Editing a minibinder against TusC

The target is TusC, a subunit of a sulfurtransferase complex from Gammaproteobacteria. Its binding site spans helices, strands and loops, mixing nonpolar patches with charged side chains.

Target sequence: MDNQTQTKKQSISLIARRAPYGSGAARQTLDIAFAAAVFERPLNYIFLGDGVYQLLSKQAPEAIKNKPHGAALETLELYGIDEVYVHRNSLLQRALSEDELVCKVTLIDDCTLKELVAESIHVINL

The starting minibinder, 83 residues long: SIDAELRGHNYVTSKQATEGLNMLKKMIKKEAEMRKEGKSYEEIYEYFSKEKERLEKEGKISPFSKFLMEEYLEKLAELAKEE

Computed backbone of the complex, before any changes:
């Protein structure tokens, strides 16, 4: 792999703030993520607030009924989406741990979140 | 709060996201139709380039929709070179 002078396209930040189901916002953010992957646009997929619930592995009957969204998030790495970030305090405030998430994530604090957003050409905050 | 800190950046509203994604779906469908009619990727690129210019002149395209159209046009240009 040639790693020398390739200039990376500026990223977009996609902030998923809503719990899965009900509003459609979670699905919108997922659709945008797949579009970015198709266009090979670098993407920071950031889960904040109630959005962290989108990443839960649901063991209850409700989780089974909601499986298609969580299953799609499990496949992000297969589509080249490996910059998946979760706001640490959002997990803590909800008494959740990284072990409960369906995919590999990078935990971030407010400072890192601001940096990711500042470097992005577009911020999609749904 | 972090929400206040984020306000100063290049935001896309839920309405703009919906409109942009719907536009993209229509473009993909139209491309498929044009391909079935025998159009080249160069012809399809020109079609959407003119559509983008028209929408810009009429003020009917958000910055996010413009961004998506430009990404799509870049992909079409790549396909046209391979053809």
């Amino acid at each position: 792999m040639d790693n020398q002078t390739q200039t990376k396209k500026q990223s977009i930040s996609l902030i998923a703030r809503r719990a899965p189901y009900g509003s459609g916002a979670a699905r919108q953010t997922l659709d945008i993520a797949f579009a970015a992957a198709v266009f090979e646009r670098p993407l920071n997929y950031i889960f904040l607030g109630d959005g962290v619930y989108q990443l839960l592995s649901k063991q209850a009957p409700e989780a089974i009924k909601n499986k298609p969204h969580g299953a799609a998030l499990e496949t992000l790495e297969l589509y080249g989406i490996d910059e998946v970030y979760v706001h640490r305090n959002s997990l803590l405030q909800r008494a959740l741990s990284e072990d409960e998430l369906v995919c590999k994530v990078t935990l971030i604090d407010d400072c890192t979140l601001k940096e990711l957003v500042a470097e992005s050409i577009h911020v999609i905050n749904l | 709060s972090i929400d206040a800190e984020l306000r100063g950046h290049n935001y896309v509203t839920s309405k703009q996201a919906t409109e942009g994604l719907n536009m993209l779906k229509k473009m993909i469908k139209k491309e498929a139709e044009m391909r079935k009619e025998g159009k080249s990727y160069e012809e399809i690129y020109e079609y959407f380039s003119k559509e983008k210019e028209r929408l810009e002149k009429e003020g009917k395209i958000s910055p996010f929709s413009k961004f998506l159209m430009e990404e799509y046009l870049e992909k079409l240009a790549e396909l046209a070179k391979e053809e």

The binder's helix 1 lies against target L113, K114 and V117, and the following loop runs along the target strand around V123. Binder helix 2 meets target Q28, D31 and I32, while helix 4 covers target I12, F39 and R41.

All structures and binding changes here come from computation, not measurement. Each mutant is built on and compared with the working design, the best so far.

Q: What is the verdict on E71M?

A: Predicted to be neutral, so it is not kept. In helix 4, binder E71 rests on target F39 and forms a salt bridge with R41. Methionine touches both, perhaps making up in packing what it loses in charge.

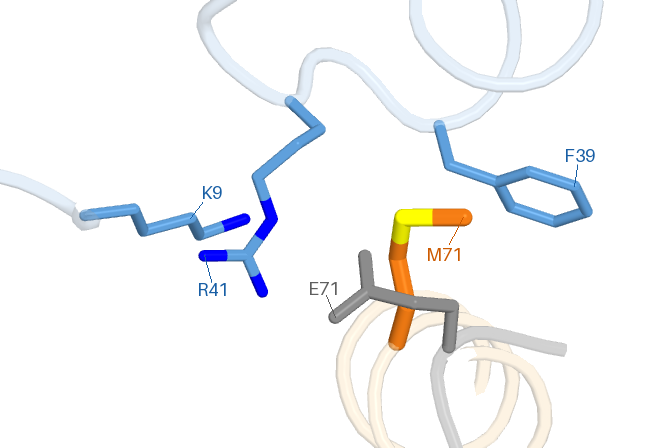
E71M beside target K9, F39 and R41, with the old side chain gray, the new one orange and target residues blue. Here and below, any dashes link polar atoms that lie close in one sampled model; the text goes by what most predictions agree on, which may be fewer bonds.

Q: Does F64Y+E71A improve binding, or is it a liability?

A: It's a predicted liability and is dropped. In helix 4, binder F64, which touches target I124, gains a hydroxyl, while position 71 loses the side chain that reaches target F39 and R41. The mutant cannot be placed reliably, and neither edit can be blamed alone.

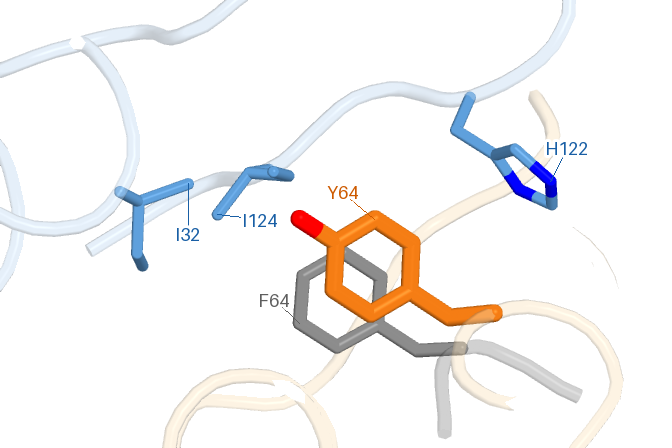
F64Y near target I32, H122 and I124.

Q: How does Y11F change affinity for the target?

A: It probably raises it, and this mutant becomes the working design. Y11 in the binder loop touches only target N125, whereas phenylalanine also reaches V117 and V123. Without its hydroxyl, the ring seems better suited to these nonpolar valines. Next door, binder V12 gains a backbone hydrogen bond with target N125.

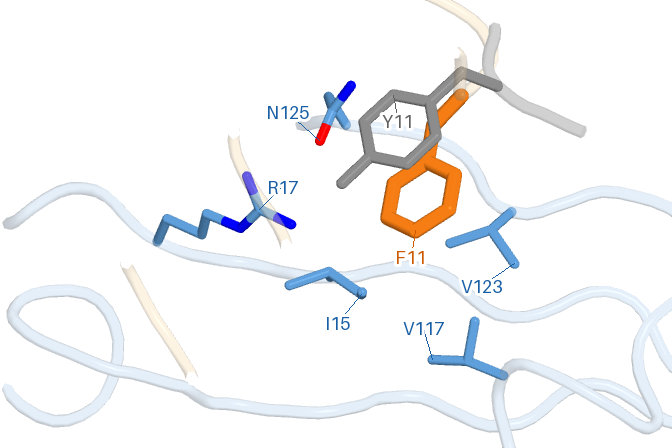
Y11F among target V117, V123 and N125.

Q: What happens to binding when the binder carries F67M?

A: Binding probably deteriorates, so F67 stays. This helix 4 ring lies against target I12, R41, I121 and H122. Methionine keeps only I12 and H122, suggesting that a slender chain cannot cover the same surface.

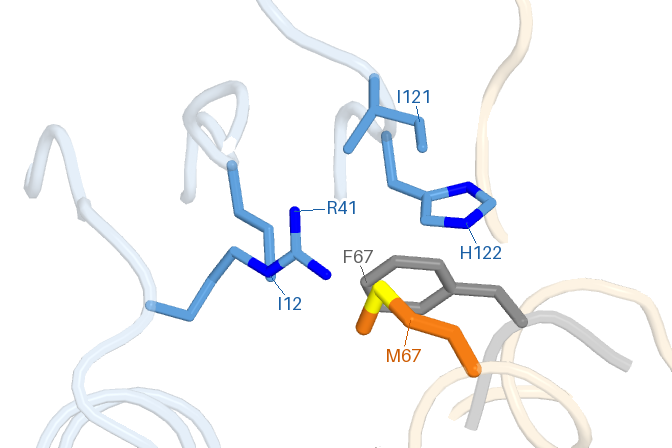
F67M against target I12, R41, I121 and H122.

Q: What does V12I do to the interaction?

A: Nothing notable is predicted, and valine stays. Either residue in the binder loop contacts target H122, V123 and I124 and makes backbone hydrogen bonds with V123 and N125. The extra carbon brings no apparent benefit.

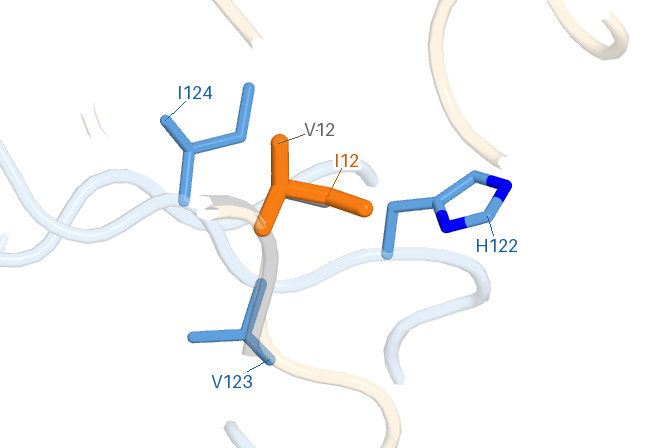
V12I alongside target H122, V123 and I124.

Q: What is the verdict on E71F?

A: Strongly detrimental in the prediction, so it is discarded. Phenylalanine cannot replace the binder's salt bridge with target R41, and no dependable bound arrangement emerges. Since methionine was tolerated earlier, the rigid, bulky ring is a likelier cause than lost charge alone.

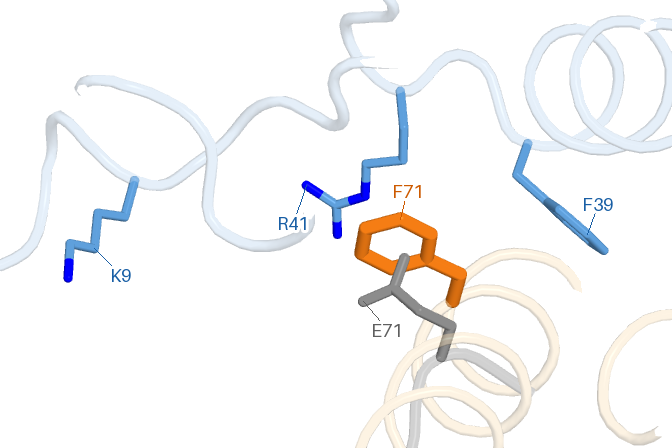
E71F near target K9, F39 and R41.

Q: Is E71L an improvement or a liability?

A: A computed liability, so E71 remains. Leucine touches target I12, F39 and R41, but the salt bridge goes and the binder shifts, taking its F11 off target V117 and V123. Position 71 may need a flexible, unbranched chain like glutamate or methionine.

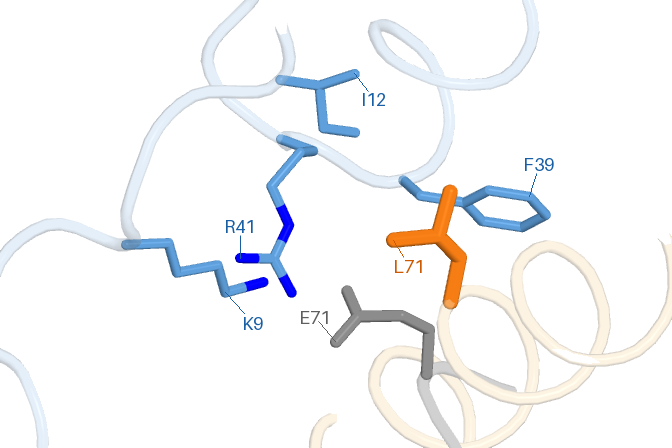
E71L with target K9, I12, F39 and R41.

Q: How does F67L change affinity?

A: It probably lowers it, and the edit is dropped. Of the target residues under the binder's ring, leucine reaches only H122. As with methionine, being nonpolar seems insufficient without the breadth of phenylalanine.

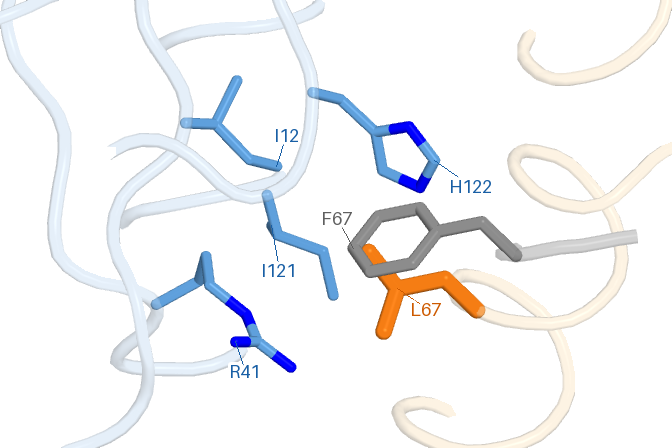
F67L facing target I12, R41, I121 and H122.

Q: What happens to binding with F11Q+K25N?

A: It probably weakens, so neither edit is kept. In the binder loop, polar glutamine holds on to target V123 but lets go of V117 and N125. In helix 2, K25N removes a salt bridge with target D31, along with a possible repulsion from R27. Either edit could account for the decline.

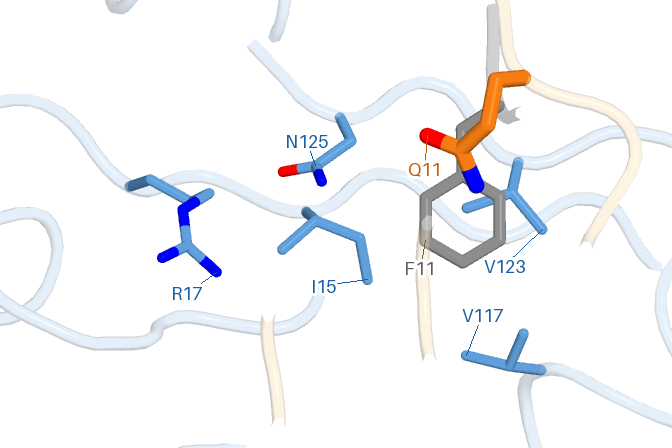
F11Q near target V117, V123 and N125.

Q: What does F11Y+T18D do to the interaction?

A: It is expected to loosen it, and both edits are set aside. Restoring tyrosine to the loop again leaves it touching only target N125. In helix 2, binder T18 hydrogen-bonds to target Q28, which aspartate merely grazes. The earlier comparison at position 11 suggests that tyrosine contributes, but aspartate's share is unknown.

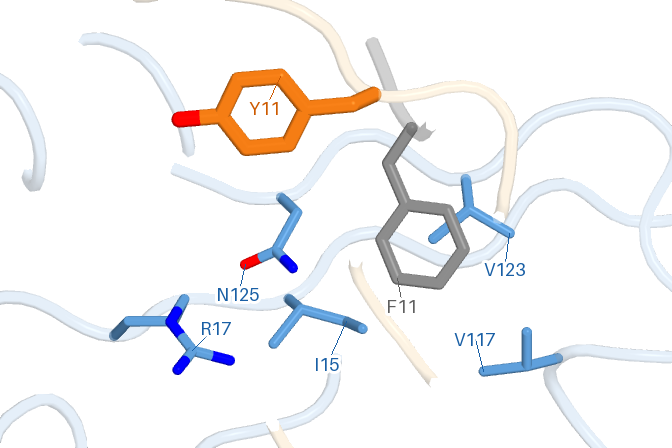
F11Y beside target V117, V123 and N125.

Q: What is the verdict on V12H?

A: Detrimental, as modelled, so it is not adopted. Histidine adds a hydrogen bond to target H122 but gives up valine's packing against V123 and I124 and the backbone bond to N125. A large polar ring may fit poorly where the binder loop meets this strand.

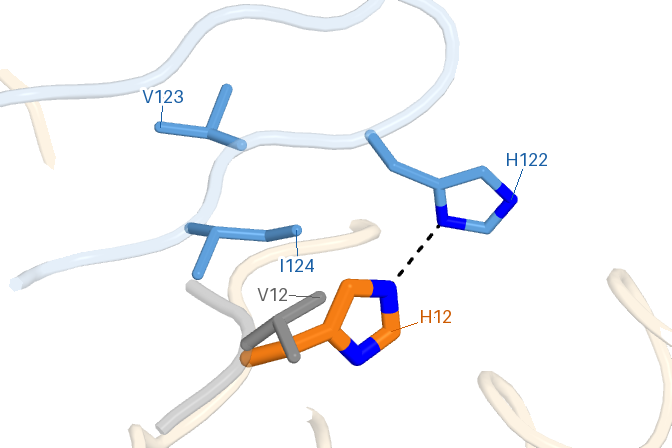
V12H next to target H122, V123 and I124.

Q: Does R7F help binding or hurt it?

A: Neither, by prediction, and R7 stays. This helix 1 arginine sits near target R17, another positive charge. Phenylalanine removes that possible repulsion but finds no lasting partner on the target.

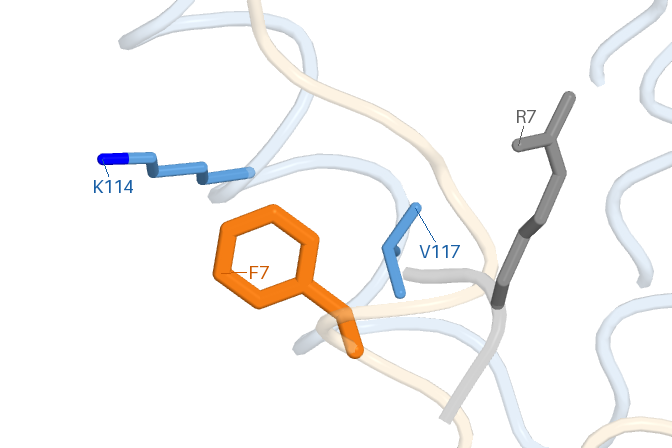
R7F with target K114 and V117, the old binder laid onto the new pose.

Q: How does D3L+L21M change affinity?

A: It probably raises it, and both edits enter the working design. In helix 1, D3L trades a salt bridge with target R17 for nonpolar contact with I15, while still touching L48. In helix 2, methionine lies against target D31 and I32, just as leucine does. Better nonpolar packing may explain the gain, but neither edit can be credited separately.

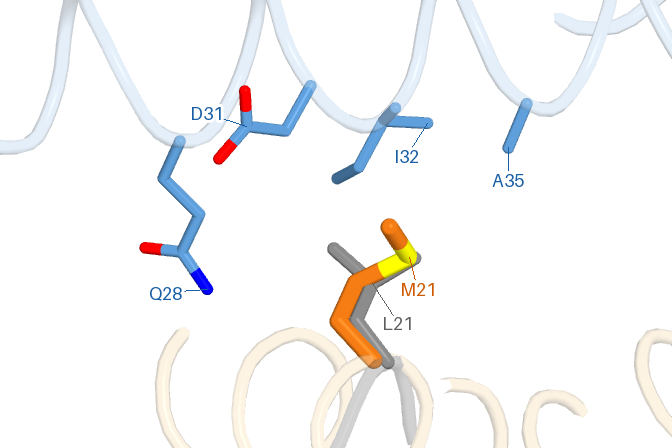
L21M among target Q28, D31, I32 and A35.

Q: What happens to binding when the binder carries V12A?

A: Binding probably improves, and the edit is carried forward. Alanine gives up valine's contacts with target H122, V123 and I124 and only brushes L126, which alone would not explain a gain. However, binder F11 now takes over the packing against target H122 and I124 and the backbone bond to V123. A small side chain may let the loop realign along the strand in a way that valine, isoleucine and histidine do not.

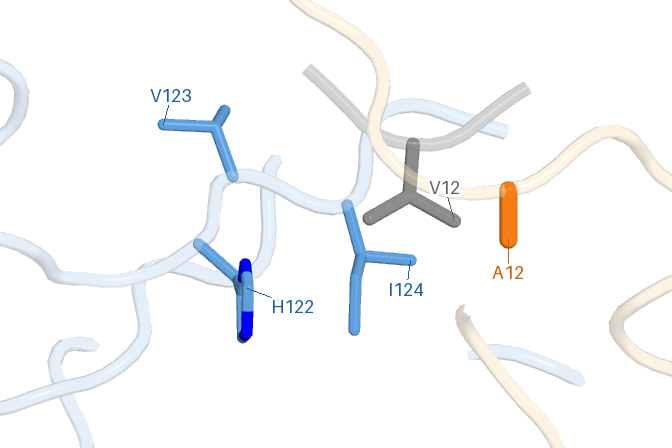
V12A beside target H122, V123 and I124.

Q: What does A17G+L68E do to the interaction?

A: It is predicted to loosen it greatly, and the mutant is discarded. Binder A17 in helix 2 nestles against target Q28 and L126, while binder L68 in helix 4 only skims target F39. Glycine can destabilize a helix, and glutamate may put a charge in nonpolar surroundings. With no trustworthy model of this complex, both explanations are tentative.

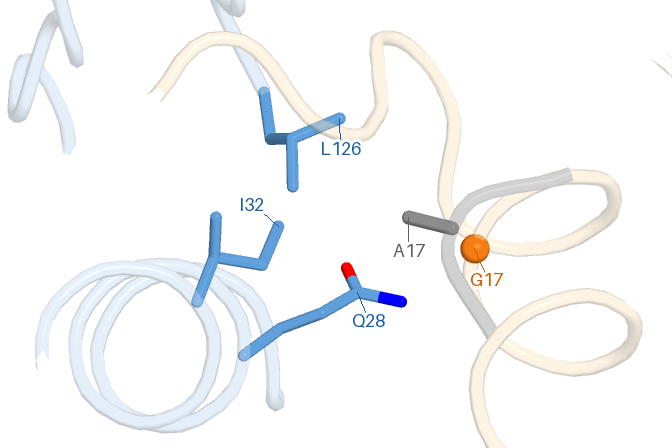
A17G with target Q28, I32 and L126, the mutant laid onto the earlier design's pose.

Q: What is the verdict on F11Y+M21N?

A: Predicted to be highly detrimental, so the working design stands. The binder shifts, and its loop residue 11 leaves target H122 and I124 for V123 and N125, losing its backbone bond. In helix 2, asparagine hydrogen-bonds to target D31 but loses methionine's contact with I32. Both edits add polarity at nonpolar contacts, a plausible cost that cannot be divided between them.

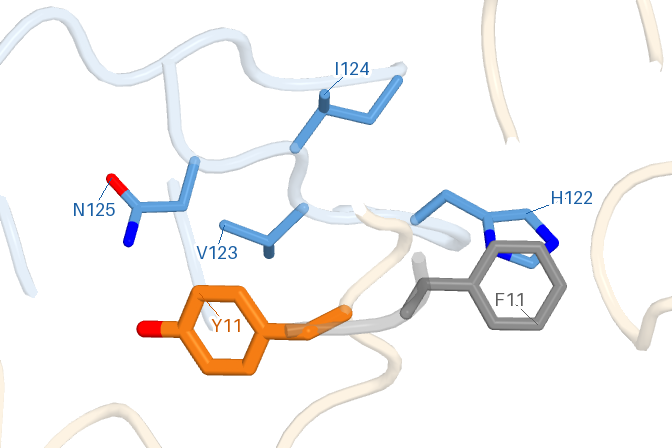
F11Y along target H122, V123, I124 and N125.

The best design overall carries D3L+Y11F+V12A+L21M and is predicted to bind far better than the start, with a confidently modelled interface.

Its sequence: SILAELRGHNFATSKQATEGMNMLKKMIKKEAEMRKEGKSYEEIYEYFSKEKERLEKEGKISPFSKFLMEEYLEKLAELAKEE

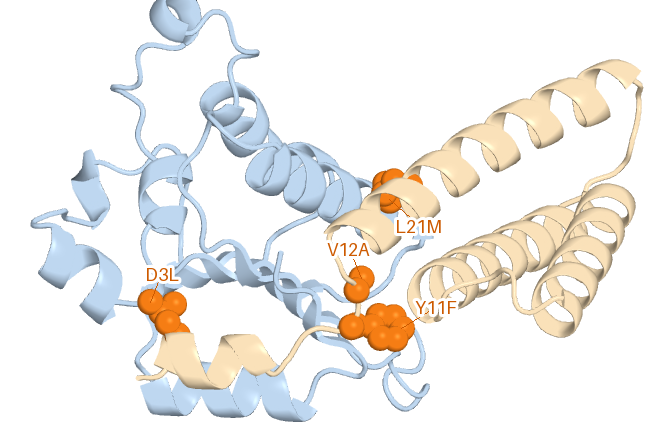
The whole final complex, with the target pale blue, the binder pale orange and side chains that differ from the start as orange spheres.

The predictions favor a binder whose loop pairs with the TusC backbone at V123, with phenylalanine at binder position 11 covering target H122 and I124 and a small alanine at position 12. They also favor binder L3 and M21, tested only together, against target L48 and I32 respectively. In helix 4, the broad ring of F67 suits target I12, R41 and H122, while binder E71 pairs with target R41, though methionine is tolerated in the starting design. Binder I2, L6, A17, T18 and F64 supply further contacts whose individual worth is untested.

The predictions argue against leucine or methionine at binder position 67, leucine and especially phenylalanine at 71, tyrosine at 11 and histidine at 12. The pairs F64Y+E71A, F11Q+K25N and F11Y+T18D are also disfavored, and A17G+L68E and F11Y+M21N strongly so. On this surface, a new hydrogen bond does not appear to repay lost nonpolar packing.